Side chains at the interface of an aldoketomutase minibinder

The target is aldoketomutase from Lichenibacterium, possibly a single domain of it.

Target sequence: MAKPVHSMIRVRDEKRSTDYYARAFGLEQAEKFDFDGFALIYLRHPSSPFELELTVNKDQAKPYDLGDGYGHLAVVVDDVDAEHARFEREGFPATAPKDFKHEGRTLARFFFATDPDGYKIEVIQKGGRFG

Starting binder sequence: GDALEQMIEDLAEFRRGELSKKDFIDHSVIYLYVVKGYSAREMDRIAAEMASLDDDALLDTAVIYNPGLRRELDEWRASQ

Folding the sequences together gives this model.
Amino acid sequence: MAKPVHSMIRVRDEKRSTDYYARAFGLEQAEKFDFDGFALIYLRHPSSPFELELTVNKDQAKPYDLGDGYGHLAVVVDDVDAEHARFEREGFPATAPKDFKHEGRTLARFFFATDPDGYKIEVIQKGGRFG
Amino acid sequence: GDALEQMIEDLAEFRRGELSKKDFIDHSVIYLYVVKGYSAREMDRIAAEMASLDDDALLDTAVIYNPGLRRELDEWRASQ
Repeated sequence: MAKPVHSMIRVRDEKRSTDYYARAFGLEQAEKFDFDGFALIYLRHPSSPFELELTVNKDQAKPYDLGDGYGHLAVVVDDVDAEHARFEREGFPATAPKDFKHEGRTLARFFFATDPDGYKIEVIQKGGRFG
Repeated sequence: GDALEQMIEDLAEFRRGELSKKDFIDHSVIYLYVVKGYSAREMDRIAAEMASLDDDALLDTAVIYNPGLRRELDEWRASQ
């Protein structure tokens, strides 16, 4: 039986990314492994065992090409509109909140955040199938 | 469908000054990403393009990316 434990993204700057995820999403550094040439950093919210793994290549000068295939990490929050207002006050890039509907029913209310390397995070109103 | 209906409503709100330019752009590119299968990179590129345009060009561009808006835009302009 497989159990998902983390998803990984490559980031250019350790402090920039760890500060962002702490301030924007309350993700705490759970572990760091420092290797020759790169580091692995595991970020976790206290309410979940799932981790975001940051791979930091120490010589990465250019922005990563994020490609066309991968989409986003998703998180749930207690009040998506309050969270969006906080993102606006803190200066975190975010799209306007929007309802997602299926067959006339609202399935979710959400916005997208963009992290310092350009990765999208879907921020979803807790409820229904989303926690 | 439901996604197009929401975009038509966004267009109406934008033309009435009830939805900001930024919010209209955000909703437009979310539609492209979520519904039309555009990538996150394309989402960002198109948002920057739309932000650089005046309102008339913005609306023309929105219809290029979402042809379902054409009737609504044409009807509104004809009523001006």

Every structure here is computed, and every effect on binding is a judgment drawn from those models rather than a measurement.

The first candidate makes the substitution H27→Y in the binder's second helix, where histidine rests against target K98 and hydrogen bonds to the backbone of target P97. The change is predicted to improve binding. Tyrosine keeps both interactions and also packs against target A96, although a hydrogen bond from binder S39 to target D68 disappears. The larger ring probably covers more of the nonpolar surface offered by the alanine and the lysine's hydrocarbon stem. This candidate becomes the parent sequence, the best design so far, on which the next is built and against which it is judged.

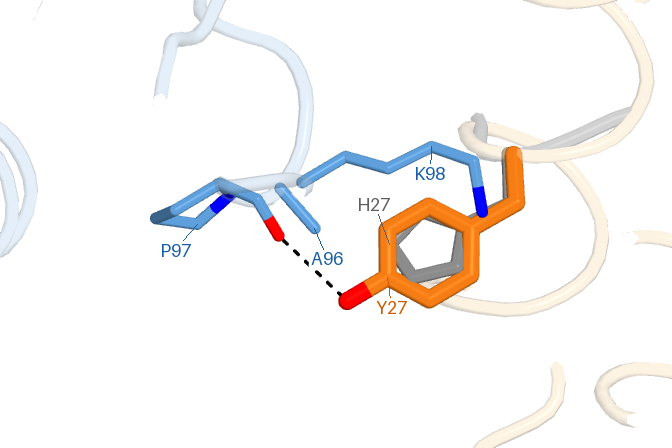
H27→Y beside target A96, P97 and K98, with the old side chain in gray, the new one in orange and target residues in blue. The close-ups each come from a single predicted structure, whose polar contacts are dashed; some don't hold up in repeat predictions, and the text doesn't count them.

Also in the second helix, V29→W replaces a valine that has no lasting contact with the target. The substitution is predicted to impair binding and is dropped. Tryptophan reaches target T95, F112 and K120, but binder I30 loses its packing against T95. The bulky ring may be displacing a neighbor that already fits, so new contacts need not mean a net gain.

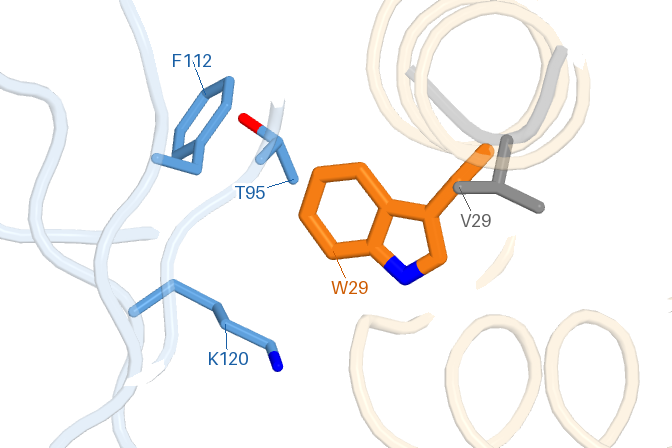
V29→W with target T95, F112 and K120.

The next candidate combines Y33→S, S39→A, A40→Q and D44→T. Binder Y33, in the second helix, hydrogen bonds to target H72 and packs against it and F112, while the loop residue S39 touches target D68. In the third helix, A40 lies against target K120 and D44 forms a salt bridge with it. Together the substitutions are predicted to impair binding severely, and the parent stays. The model finds no reliable placement for the binder. Losing a ring and a salt bridge at once is a plausible cause, but the blame cannot be divided.

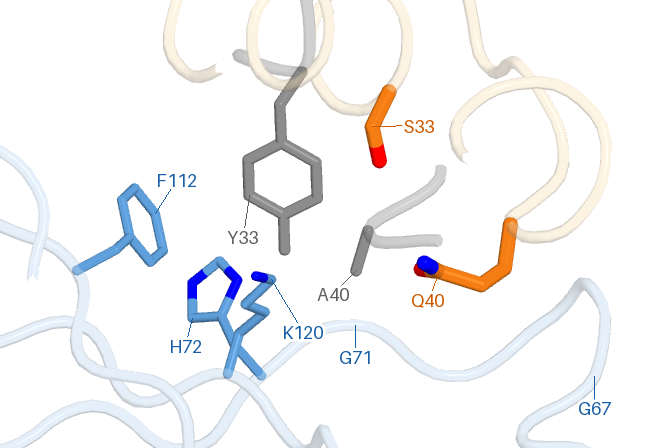
Y33→S and A40→Q with target G67, G71, H72, F112 and K120.

E42→K reverses a charge in the third helix, at a position that makes no steady target contact. Binding is predicted to be impaired, so glutamate remains. The lysine finds no partner either, and the only recognizable gain is binder M43 packing against target K120. The contacts do not explain this result.

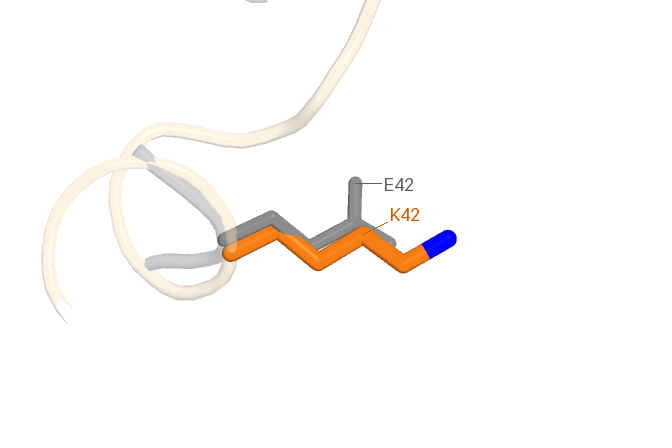
E42→K, with no target residue near enough to be drawn.

Y27→F removes the hydroxyl from the binder tyrosine that packs against target A96 and K98 and bonds to the P97 backbone. Predicted binding is essentially unchanged, and the parent keeps tyrosine. Phenylalanine preserves the packing but cannot make the hydrogen bond. This suggests that the ring supplies most of the value here, perhaps because a polar group gains little by trading water for a partner on the target.

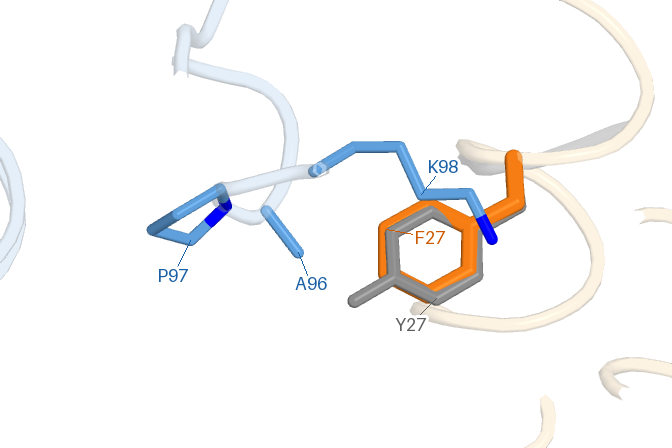
Y27→F with target A96, P97 and K98.

Y27→E puts an acid in place of that same ring, which covers target A96 and K98. This is predicted to impair binding greatly, and tyrosine stays. Glutamate still touches K98 and forms a salt bridge with it, but the A96 and P97 contacts vanish, as does the salt bridge from binder D10 to K98. The new acid seems merely to take over a lysine that was already paired, at the cost of the aromatic packing.

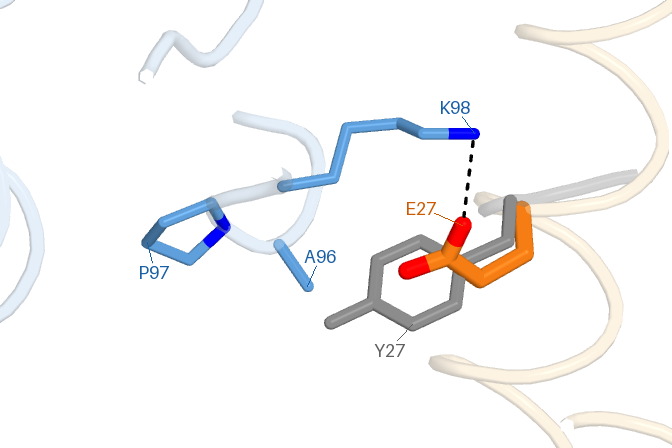
Y27→E with target A96, P97 and K98.

D26→L changes a second-helix aspartate that sits against target T95 and hydrogen bonds to the backbone of target A96. The substitution is predicted to impair binding severely and is discarded. No dependable bound arrangement emerges. Leucine has a similar branched shape but no side-chain oxygen to accept a hydrogen bond, so it may leave a polar backbone group of the target covered and unpaired.

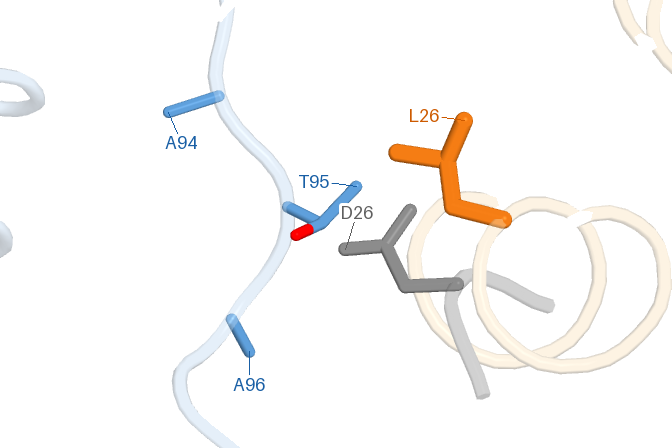
D26→L with target A94, T95 and A96.

One helical turn earlier, D23→Y replaces an aspartate that touches target A96. The prediction shows no appreciable effect on binding, and the parent is unchanged. Tyrosine packs against the same alanine and adds no further steady contact. Since a small acid and a large ring do about equally well, this position appears tolerant.

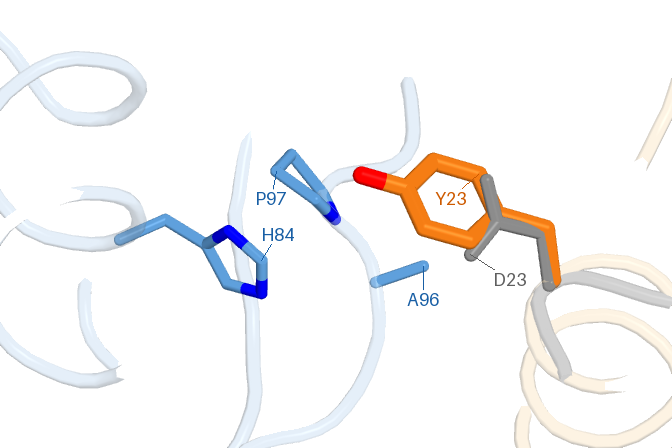
D23→Y with target H84, A96 and P97.

A40→L enlarges the third-helix alanine that lies against target K120. Leucine is predicted to impair binding by a wide margin, so alanine is kept. The longer side chain still touches K120 and now also meets target Y70. A likely reading is that the helix approaches the target closely here and has little room for extra bulk.

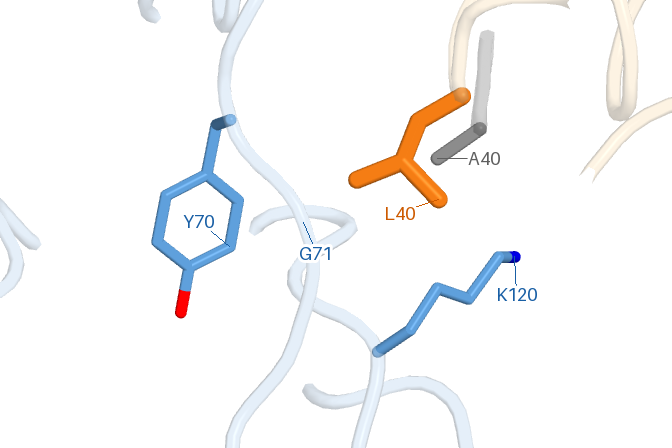
A40→L with target Y70, G71 and K120.

Another candidate brings together D23→R, D26→T, Y27→H and D44→N. Binder D23, D26 and Y27 all engage target A96, with D26 also touching T95 and Y27 reaching P97 and K98, while binder D44 pairs with target K120. The set is predicted to impair binding drastically and is not carried forward. The model cannot settle the binder on the target. Histidine at 27 was already the less favored residue, but the other changes may matter as much or more.

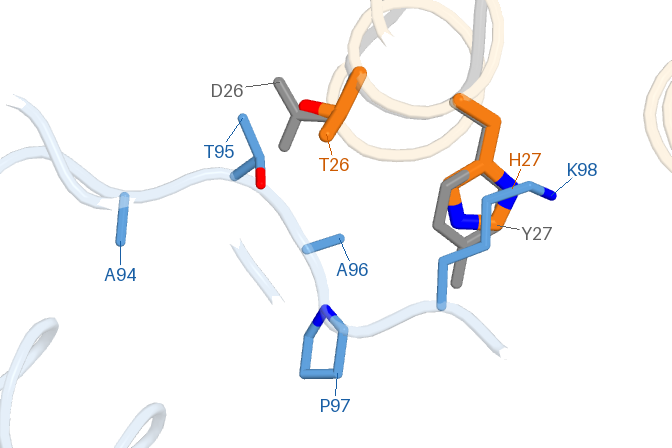
Y27→H and D26→T, laid onto the parent's pose, with target A94, T95, A96, P97 and K98.

Q6→N, Y27→F, Y33→F and M43→A span three helices. Binder Q6 only grazes target K98, D99 and K101, and M43 similarly brushes target T95, F112 and K120. The two tyrosines pack against the target and hydrogen bond to it, Y27 at the P97 backbone and Y33 at H72. The combination is predicted to impair binding, and the parent stands.

The binder shifts position in this model. F27 keeps its packing, F33 leaves target H72 and lies against F112 and K120, and A43 has no steady contact. The first helix gains links, from N6 and E9 to target K101 and from D2 to target H102, while binder D2, K22 and D23 lose their contacts with target G104, A94 and A96, respectively. Y27→F was neutral alone, so the cost probably involves the other substitutions, though none is isolated.

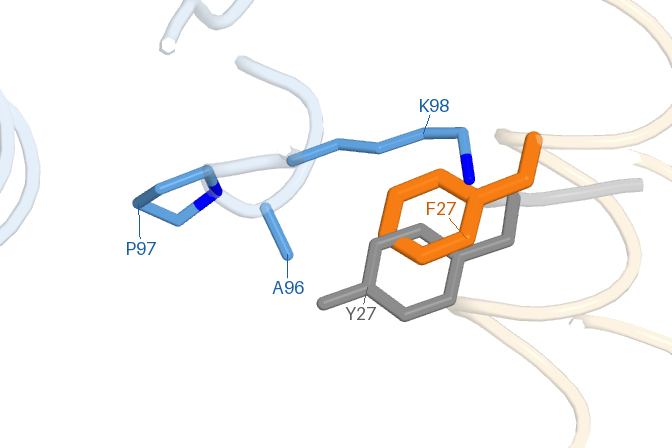
Y27→F in this combined candidate, with target A96, P97 and K98.

Next come D2→H, D10→Q, D26→F and Y27→D. In the first helix, D2 hydrogen bonds to the backbone of target E103 and G104, and D10 pairs with target K98. Binder D26 and Y27 hold the target stretch from T95 to K98. These changes are predicted to impair binding severely, and none is kept. The model gives no trustworthy complex. Replacing D26 with a nonpolar residue and Y27 with an acid each echoes an earlier loss, but their separate effects here are unknown.

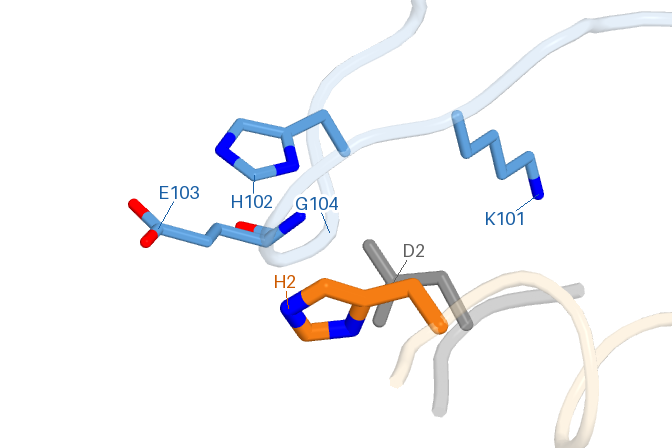
D2→H with target K101, H102, E103 and G104.

D44→N, on its own, turns the acid that pairs with target K120 into a neutral amide of nearly the same size. The modelled effect is to impair binding, so aspartate stays. Asparagine hydrogen bonds to K120 and to the backbone of target G118, and binder M43 gains packing against K120. These apparently do not make up for the salt bridge, which points to the charge as the useful property.

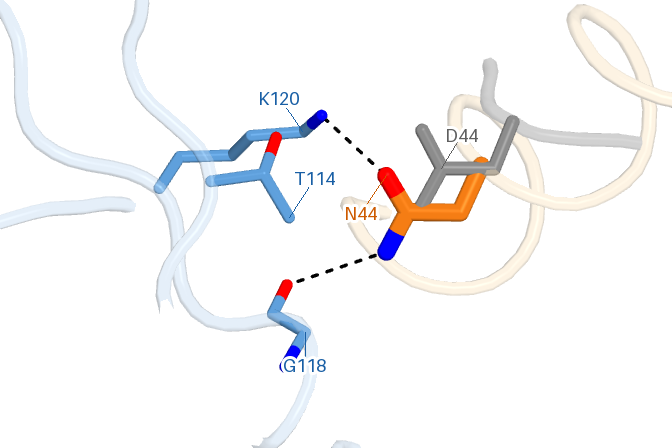
D44→N with target T114, G118 and K120.

The following candidate carries Q6→D and R15→L in the first helix and D23→Y and K36→R in the second. Binder Q6 lightly touches target K98, D99 and K101, D23 packs against target A96, and R15 and K36 have no steady target contact. The group is predicted to improve binding, and all four substitutions enter the parent sequence. The contacts hardly change and offer no clear explanation. An acid at position 6 might suit the nearby target lysines, but no candidate tests it alone, and D23→Y by itself was neutral.

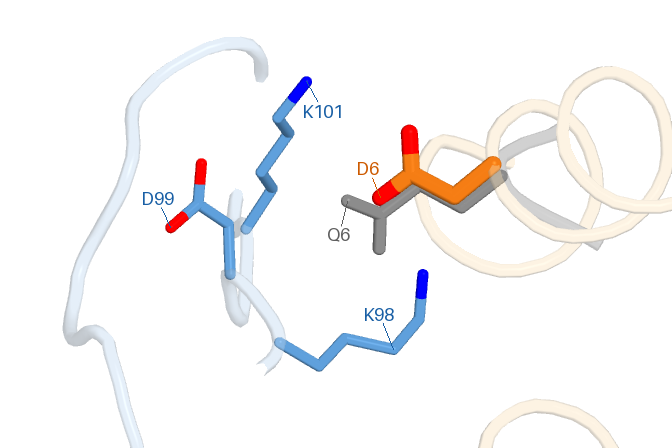
Q6→D with target K98, D99 and K101.

A57→D adds a charge in the fourth helix, where alanine has no lasting contact with the target. Binding is predicted to stay about the same, and the parent retains alanine. Aspartate makes no steady contact either, as one would expect of a position away from the interface.

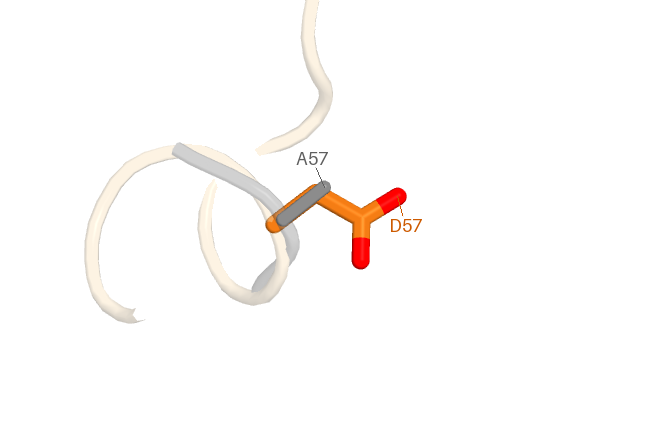
A57→D, with no target residue near enough to be drawn.

D26→M replaces the aspartate that, in the current parent, packs against target T95 and A96 and bonds to the A96 backbone. Methionine is predicted to impair binding sharply and is set aside. It preserves the packing but loses the hydrogen bond, and binder D2 also loses its bond to the backbone of target E103. Taken with the leucine result, this suggests that nonpolar contact cannot stand in for the aspartate's polar interaction.

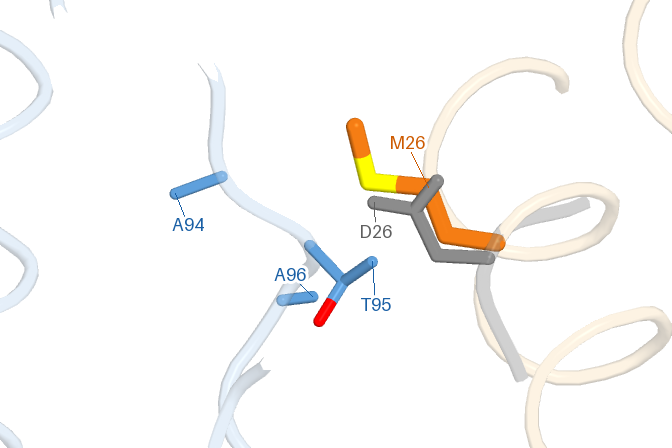
D26→M with target A94, T95 and A96.

D2→N neutralizes the first-helix aspartate that touches target E103 and hydrogen bonds to the backbone of E103 and G104. This substitution is predicted to impair binding, and D2 remains. Asparagine keeps no steady contact with that target loop. A carboxylate accepts hydrogen bonds from backbone NH groups more strongly than an amide does, which may be why such a small change matters.

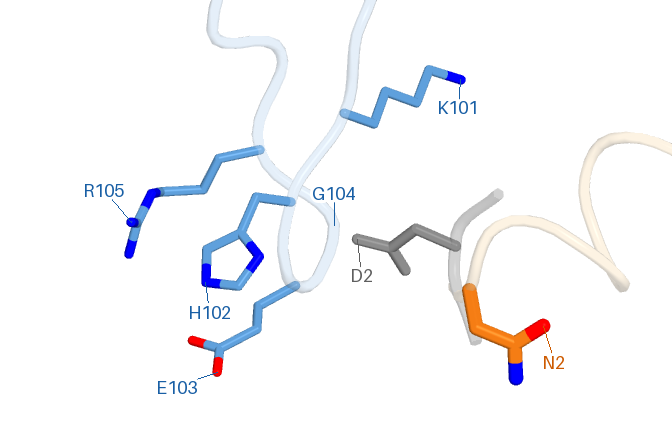
D2→N with target K101, H102, E103, G104 and R105.

Next door, A3→N replaces an alanine with no steady target contact. Asparagine is predicted to improve binding and joins the parent sequence. It packs against target F100 and K101 and hydrogen bonds to the K101 backbone. Elsewhere, binder M43 gains contact with target F112, while binder D2 gives up its bond to E103 but keeps the one to G104. The amide probably helps by reaching an available backbone group on the target strand.

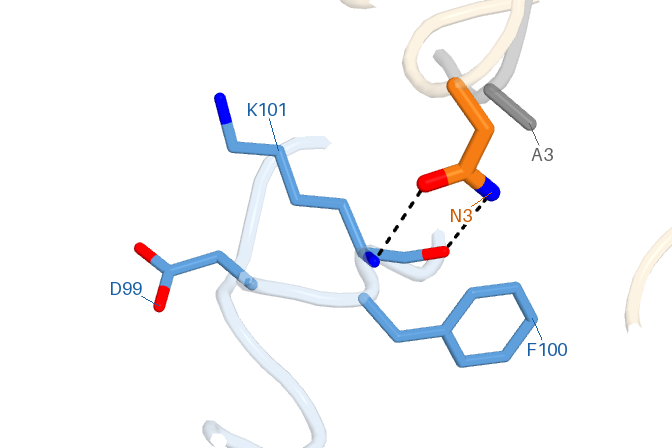
A3→N with target D99, F100 and K101.

D10→I, D26→S, Y27→L and A40→L are then made together. Binder D10 pairs with target K98, D26 bonds to the target A96 backbone, Y27 covers target A96 and K98, and A40 lies against target K120. This candidate is predicted to impair binding severely, leaving the parent in place. No convincing bound position is found. A40→L was very costly alone in an earlier parent, and the other substitutions each alter an established contact, so several causes are possible.

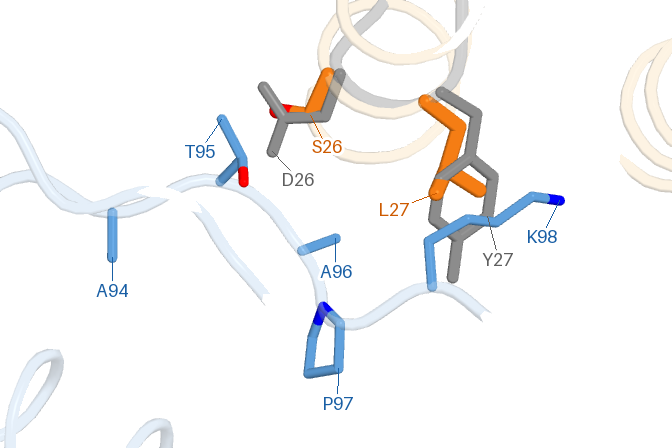
Y27→L and D26→S, laid onto the parent's pose, with target A94, T95, A96, P97 and K98.

The best design overall is the parent sequence formed by A3→N, which also carries Q6→D, R15→L, D23→Y, H27→Y and K36→R. It is predicted to bind far better than the starting binder, and its interface is modelled with confidence. In this complex, binder D6 forms a salt bridge with target K101.

Best binder sequence: GDNLEDMIEDLAEFLRGELSKKYFIDYSVIYLYVVRGYSAREMDRIAAEMASLDDDALLDTAVIYNPGLRRELDEWRASQ

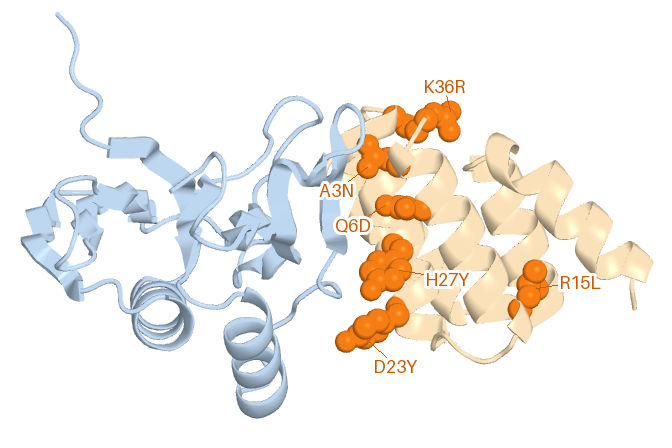
The whole final complex, with the target in pale blue, the binder in pale orange and the side chains that differ from the start as orange spheres.

The predictions favor a binder that meets this target's exposed backbone with short polar side chains: aspartate at 26 for target A96, aspartate at 2 for the target loop around G104, and asparagine at 3 for target K101. Position 27 is best served by a six-membered aromatic ring over target A96 and K98, with the hydroxyl optional. Position 40 appears to need a small residue, and position 44 an acid to pair with target K120.

Other contacts in the best model were never tested individually, so the case for them is weaker. Binder I30, Y33, V34 and V35 together cover the nonpolar patch of target F100, F110 and F112, with Y33 also bonding to target H72. Binder D6 and D10 pair with target K101 and K98, and binder R41 with target D65 and D68. Positions 23 and 57 tolerate the substitutions tried.

The predictions disfavor nonpolar residues at 26, an acid at 27, tryptophan at 29, leucine at 40, lysine at 42, and amides in place of the acids at 2 and 44. Across these candidates, an added contact tends to be favored when it fits alongside the existing interactions and disfavored when it crowds or replaces them.